Tuning a minibinder against an anti-sigma factor antagonist

The site on this anti-sigma factor antagonist from Planctomycetales poses a mixed chemical problem. Its largely helical surface sets greasy side chains among lysines, a glutamate and small polar residues, so a binder has to cover hydrocarbon without stranding groups that need water or a partner. All structures and binding changes here are a computer model's predictions, not laboratory observations.

Target sequence: MSQKNRDVLVVYVNEPKLLDERVIGETAEELLKLVERAEKRMLLVNFQHVRFMSSAMLGKLVSLYKNCQKQKVNLKFSNVQKEIAEIFKITGMDKIFKIYGDENQALLAFEKDGWGI

Starting binder, 90 residues: DDDEDEEIIVKIFDLLIEFERKARRIEELSSSGGDAEAAEFFRNAYQSFTPEFAQLLSSDDEFDIEAARRKKEEMKSMHRELEEIARRLQ

Structure prediction before any mutation:
């Protein structure tokens, strides 16, 4: 727990395998609660520790996306590993989700969004 | 209601992933160009659904579950055809 990202709420998903129904449900519930706690309406989900993800978890990410849309929270993803990026591509979710190679690139993208005055 | 929307979305994801994997496997295992071309045809047809599906998901409007159900049934029909091709190769 080092420095805070003052304007962006950064969340790390620490489950390497998002395959089990209980794990998926708990993870999704936590992410949805954090949407309400994104005080500056900027939420970054960092996937660096996630190695596997099922269609069920992908469905939860769509629900997260729709919830962020409704609450006007700017949602970005980062550090998506190769296997998961392939699933996003096959399902077309790479066209919907804002995905960045690493956390710094995502944080820069949030800054650029603010510049689009 | 929201649970039903998510269930349909997940089913469509499952179909897309399974279709891509099966089409890829058929192309790798086929010794004839006919079955490989058929698999690629179905893959391309299946992939033509993703722009409309992405639009359904990203729309500000309420999720159009009936449009999603129609797409799911079209995809299941194509999946059955790909299954027959895969069965002939075994």
């Amino acid at each position: 727990m080092s420095q805070k990202n003052r304007d962006v709420l950064v969340v790390y998903v620490n489950e390497p395998k998002l395959l089990d129904e209980r794990v998926i449900g708990e993870t999704a519930e936590e992410l949805l609660k954090l949407v309400e706690r994104a005080e500056k309406r900027m939420l970054l989900v960092n996937f660096q520790h996630v190695r596997f993800m099922s269609s069920a978890m992908l469905g939860k990410l769509v629900s997260l996306y729709k919830n962020c849309q409704k609450q006007k929270v700017n949602l970005k993803f980062s550090n998506v590993q190769k296997e998961i990026a392939e699933i996003f591509k096959i399902t077309g979710m790479d066209k919907i989700f804002k995905i960045y190679g690493d956390e710094n690139q995502a944080l820069l993208a949030f800054e650029k969004d603010g510049w689009g005055i | 209601d929201d649970d039903e929307d998510e269930e349909i979305i997940v089913k469509i994801f499952d179909l897309l992933i399974e279709f891509e994997r099966k089409a890829r496997r058929i192309e790798e295992l086929s010794s004839s160009g006919g079955d490989a071309e058929a698999a690629e045809f179905f893959r391309n047809a299946y992939q033509s659904f993703t722009p409309e599906f992405a639009q359904l998901l990203s729309s500000d409007d309420e999720f159009d579950i009936e449009a999603a159900r129609r797409k799911k049934e079209e995809m299941k029909s194509m999946h059955r055809e790909l299954e027959e091709i895969a069965r002939r190769l075994q």

The binder meets the site with its first two helices and the loop after them. Each variant is built on, and compared with, the template, meaning the best design so far. Residues belong to the binder unless I mark them as the target's.

1. E6→L. In helix 1, E6 lies against target G59 and K60, forming a salt bridge with that lysine and a hydrogen bond with target S63. The variant ranks about the same, and the template stays. Leucine keeps the packing but loses both polar links, suggesting that they add little or that nonpolar contact makes up for them.

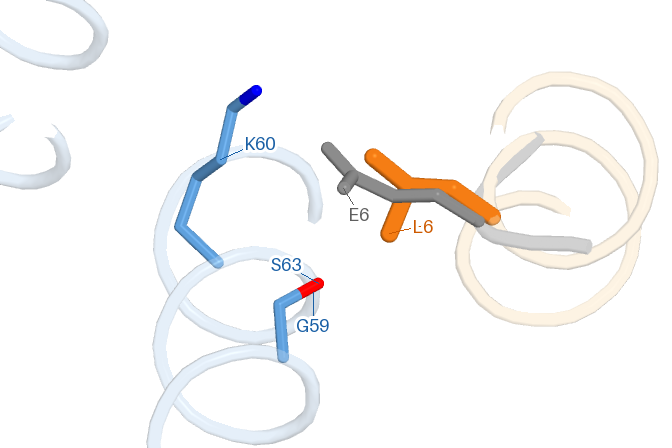
E6→L beside target G59, K60 and S63, with the old side chain gray, the new one orange and target residues blue. Only one of the repeated predictions is pictured each time, with dashes for its possible hydrogen bonds; some don't hold up in repeat predictions, and the text doesn't count them.

2. E6→Q/F13→Y. Along with the E6 salt bridge, this changes a helix 1 ring that nestles among target L58, G59, V62, T91 and M93. It ranks far worse. Q6 hydrogen-bonds to target G59 and S63 but leaves K60, while Y13 keeps the ring's contacts except G59. Since variant 1 tolerates losing the salt bridge, I suspect the cost of burying a hydroxyl, though neither substitution is isolated.

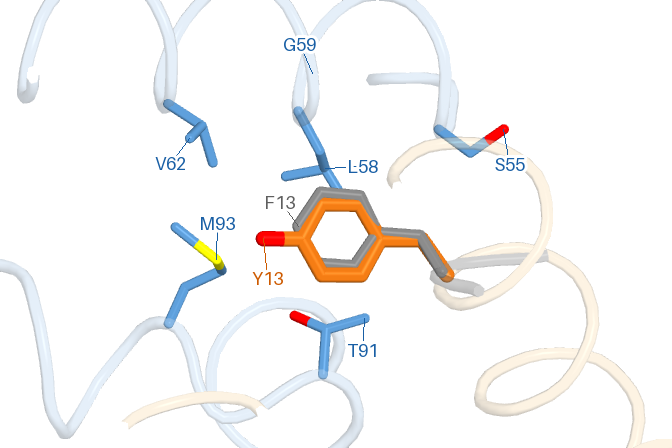
F13→Y among target S55, L58, G59, V62, T91 and M93.

3. I17→Y/Q47→W. I17 in helix 1 rests on target T91, while Q47 in helix 2 has no lasting partner on the target. The pair ranks worse. Y17 lies against target I90 instead, W47 remains unengaged, and E20 ends up near the like-charged target E86. Repulsion or an awkwardly large ring could each contribute.

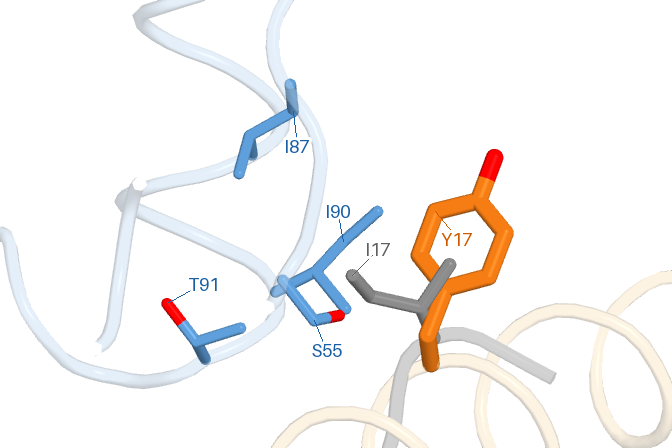
I17→Y with target S55, I87, I90 and T91.

4. L16→S/D61→P. L16 in helix 1 leans on target T91, and the loop residue D61 grazes target K66. This variant ranks worse. Serine only brushes target I90 and T91, proline meets target K70, and the backbone hydrogen bond to target K66 passes from S59 to D60. The cause could be lost packing, a reshaped loop or both.

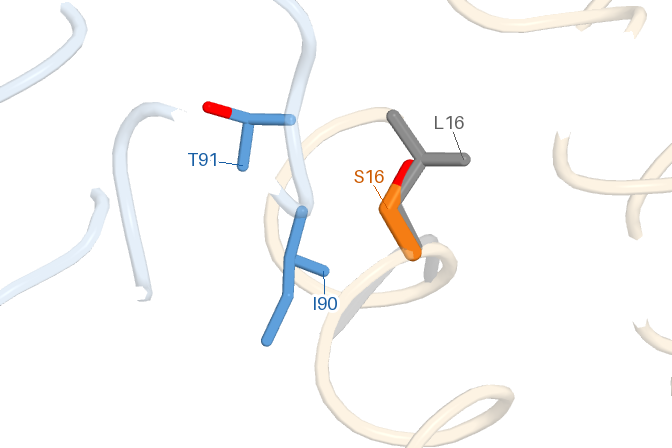
L16→S near target I90 and T91.

5. A54→S. This helix 2 alanine touches target I96. The ranking is essentially unchanged, so alanine stays. Serine keeps that contact and adds a hydrogen bond to the backbone of target G92, which may merely repay the cost of taking its hydroxyl out of water.

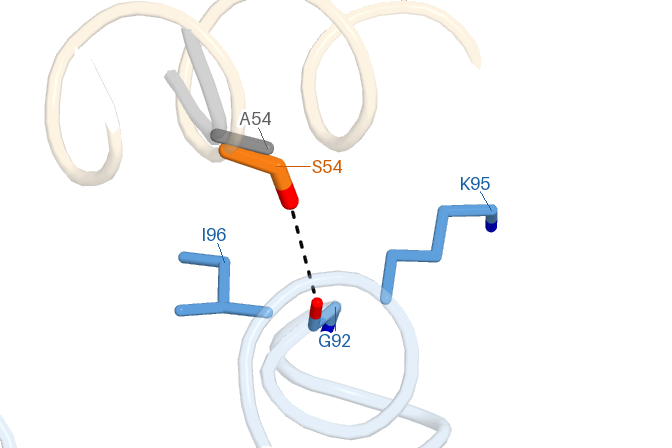
A54→S with target G92, K95 and I96.

6. S58→R. Late in helix 2, S58 sits against target Y65 and makes a backbone hydrogen bond to target Q69. The result is level with the template and is not kept. Arginine retains the Q69 bond and reaches the backbone of target K95 but gives up Y65, apparently an even trade.

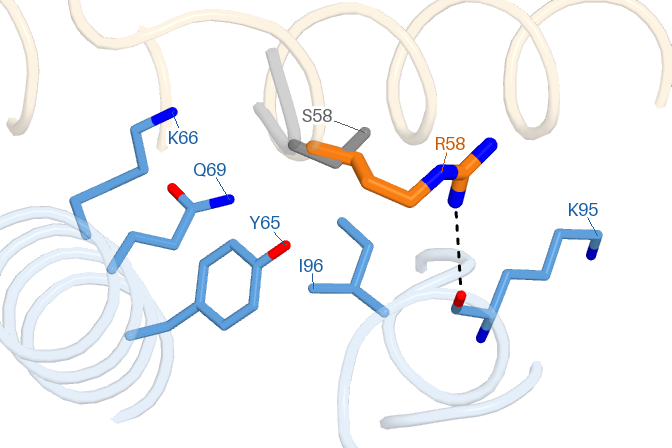
S58→R with target Y65, K66, Q69, K95 and I96.

7. E6→P/R24→Q. Both helix 1 residues form salt bridges, E6 with target K60 and R24 with target E86. Together the substitutions rank worse. P6 comes away from the target, and Q24 only skims E86. Unlike leucine, proline preserves no packing here and may disturb the helix, but the lost R24 pairing could also matter.

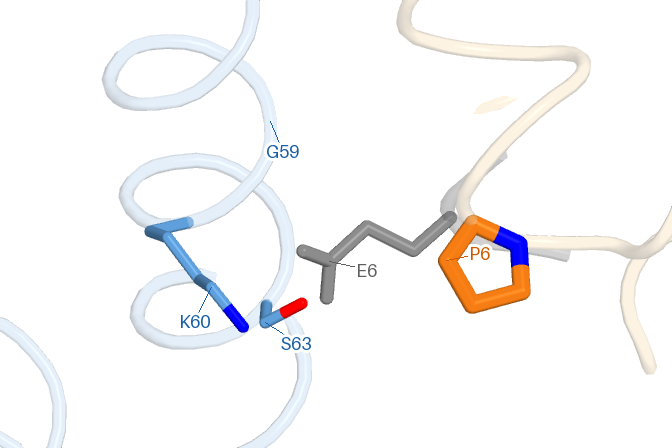
E6→P near target G59, K60 and S63.

8. L16→H. The leucine against target T91 is now changed alone. Histidine ranks about even, and leucine is retained. The ring touches both target I90 and T91, so this position seems to accept some polarity if the side chain is large enough to reach.

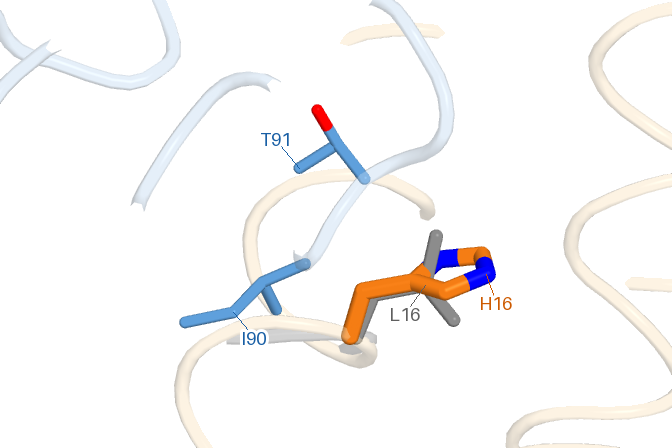
L16→H beside target I90 and T91.

9. L57→T. In helix 2, L57 fits among target V62, M93 and I96, with its backbone hydrogen-bonded to target K66. The variant ranks far worse. Threonine keeps that bond but loses all the hydrophobic packing, and S59 also lets go of target K66. A short, polar side chain probably leaves this greasy patch unfilled.

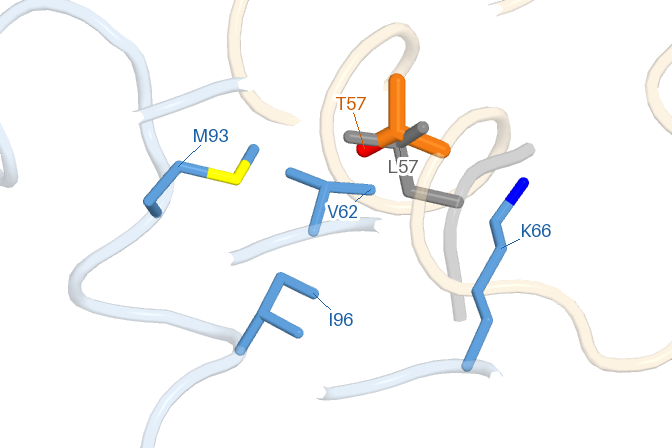
L57→T with target V62, K66, M93 and I96.

10. L57→M. The same leucine, set against target V62, M93 and I96, becomes a longer, unbranched residue. Methionine ranks worse. It keeps the same partners, so the contacts alone don't explain the drop. Leucine's branched shape may fit more snugly, and a flexible methionine gives up more freedom when held in place.

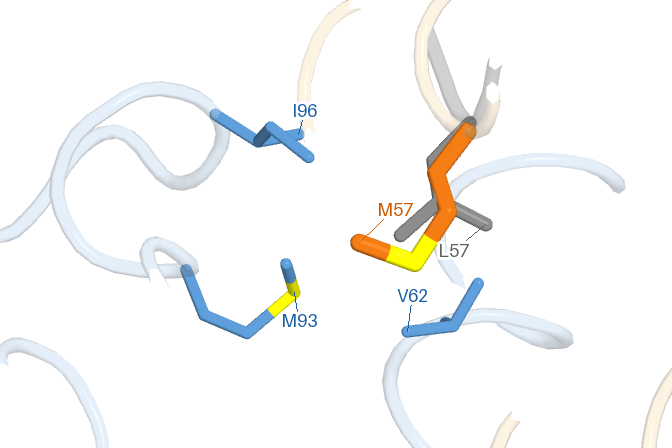
L57→M among target V62, M93 and I96.

11. I9→V/I17→P. These helix 1 isoleucines touch target V62 and T91, respectively. The combination ranks far worse, and the model cannot place the binder reliably, so there are no new contacts to interpret. Proline lacks the backbone NH that a mid-helix position needs, making it the likelier culprit, although the shorter valine may contribute.

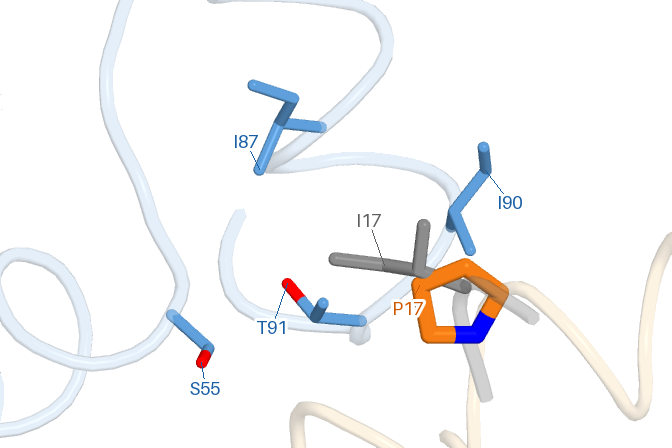
I17→P with target S55, I87, I90 and T91.

12. D5→N/Q47→S. Neither D5 in helix 1 nor Q47 in helix 2 consistently reaches the target. The ranking holds steady, and the starting design remains the template. The replacements stay out of contact too, as expected for mild polar changes outside the interface.

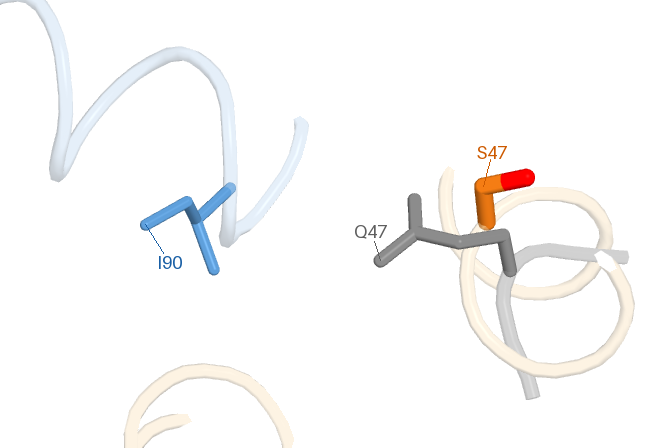
Q47→S with target I90.

13. P51→D/A54→V. In helix 2, P51 makes no persistent contact with the target, and A54 touches target I96. This variant ranks better and becomes the template. D51 forms a salt bridge with target K95, while V54 spreads across target G92, K95 and I96. Elsewhere I17 gains target I90 and Y46 hydrogen-bonds to its backbone, though S58 loses target Y65 and Q69. Charge pairing and fuller packing plausibly both help, but their shares cannot be separated.

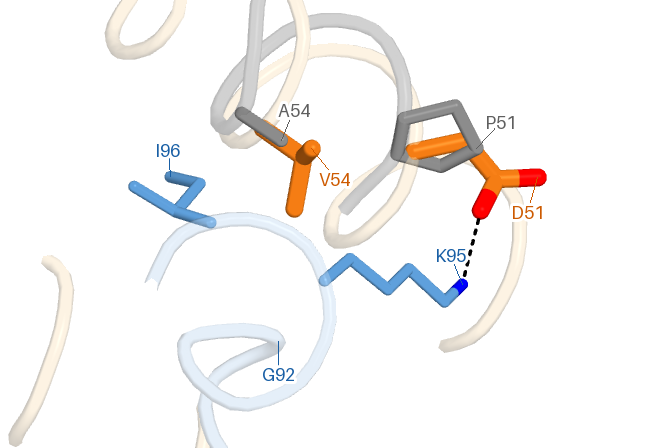
A54→V and P51→D with target G92, K95 and I96.

14. V10→I/V54→I. V10 in helix 1 covers target S55 and A56, and V54 covers target G92, K95 and I96. Adding a carbon to each ranks worse, so both valines stay. The isoleucines find no additional partners, and one or both may be too bulky for the space.

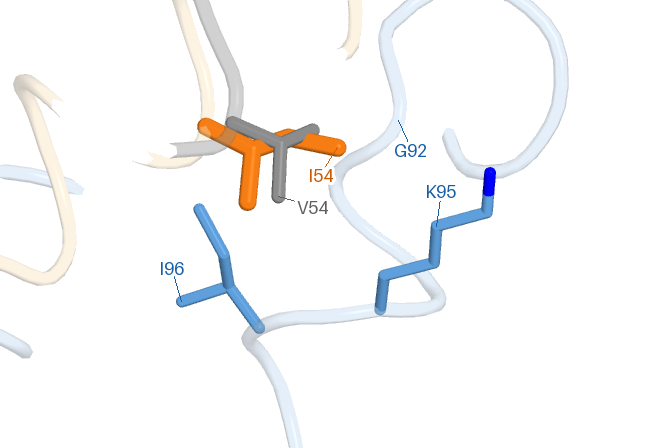
V54→I beside target G92, K95 and I96.

15. I26→L. This helix 1 residue does not engage the target. The variant ranks better and takes over as the template. Leucine makes no contact either, so the interface offers no explanation. It may settle the binder's own fold, as leucine generally suits a helix better than isoleucine.

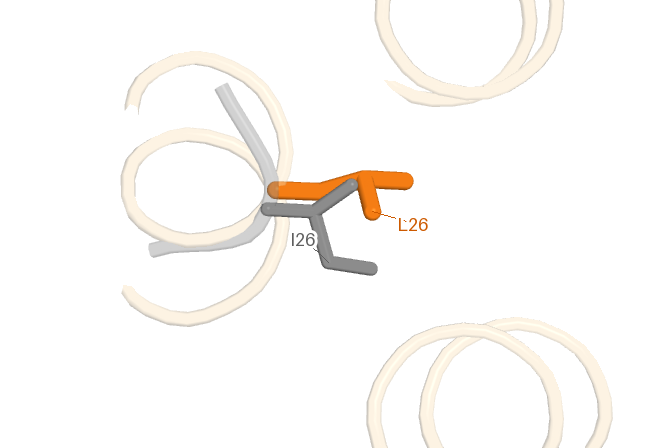
I26→L, with no target residue close enough to be drawn.

16. D14→E. In helix 1, D14 hydrogen-bonds to target S55. There is no real change in rank, and aspartate stays. The longer glutamate makes only glancing contact with that serine, while F53 picks up target M93. The hydrogen bond seems either minor or compensated for.

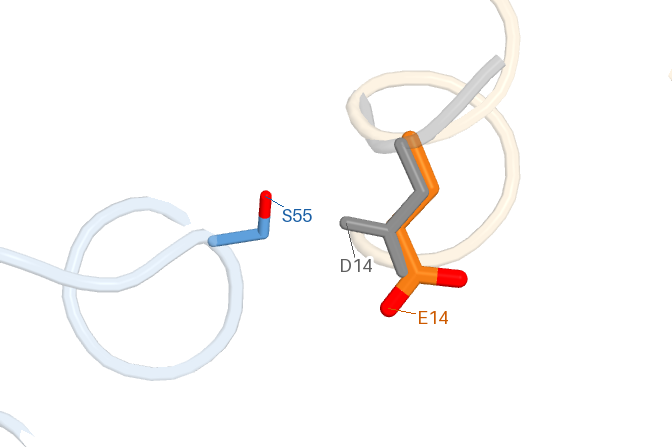
D14→E near target S55.

17. F13→L. In the current template, this ring contacts target L58, V62, T91 and M93. Leucine ranks about the same and is not adopted. It loses V62 but keeps the others, and F53 again meets target M93. Together with variant 2, this suggests that the pocket needs nonpolar bulk more than an aromatic ring.

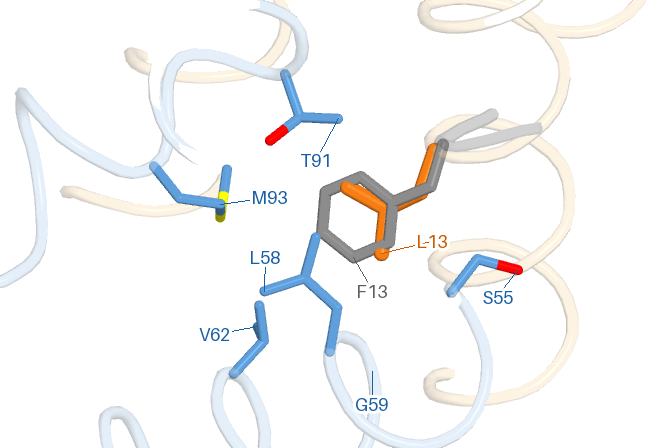
F13→L among target S55, L58, G59, V62, T91 and M93.

The best design overall is variant 15, which carries I26→L/P51→D/A54→V. It ranks better than the start, and its interface is predicted with confidence.

Final binder: DDDEDEEIIVKIFDLLIEFERKARRLEELSSSGGDAEAAEFFRNAYQSFTDEFVQLLSSDDEFDIEAARRKKEEMKSMHRELEEIARRLQ

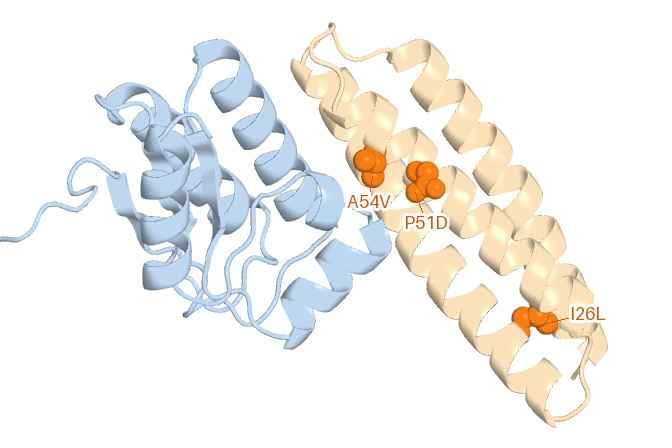
The final complex, with the target pale blue, the binder pale orange and side chains that differ from the start as orange spheres.

The predictions favor a well-fitted hydrophobic center. Position 57 is the clearest case, preferring leucine to threonine or methionine against target V62, M93 and I96. Position 13 takes phenylalanine or leucine beside target L58, T91 and M93. Around them, I9, V10, L16 and I17 extend the nonpolar face, with histidine tolerated at 16. Near target K95 and I96, the favored combination is aspartate at 51 with valine at 54, and leucine is preferred at 26, away from the site.

The polar edge looks more forgiving, since the side-chain bonds at 6 and 14 can each go without a clear predicted cost, and new hydrogen bonds at 54 or 58 bring no gain. Avoid a short polar residue at 57. On the weaker evidence of paired substitutions, also avoid proline at 6 or 17, tyrosine at 13 or 17, serine at 16 with proline at 61, and enlarging 10 and 54 together.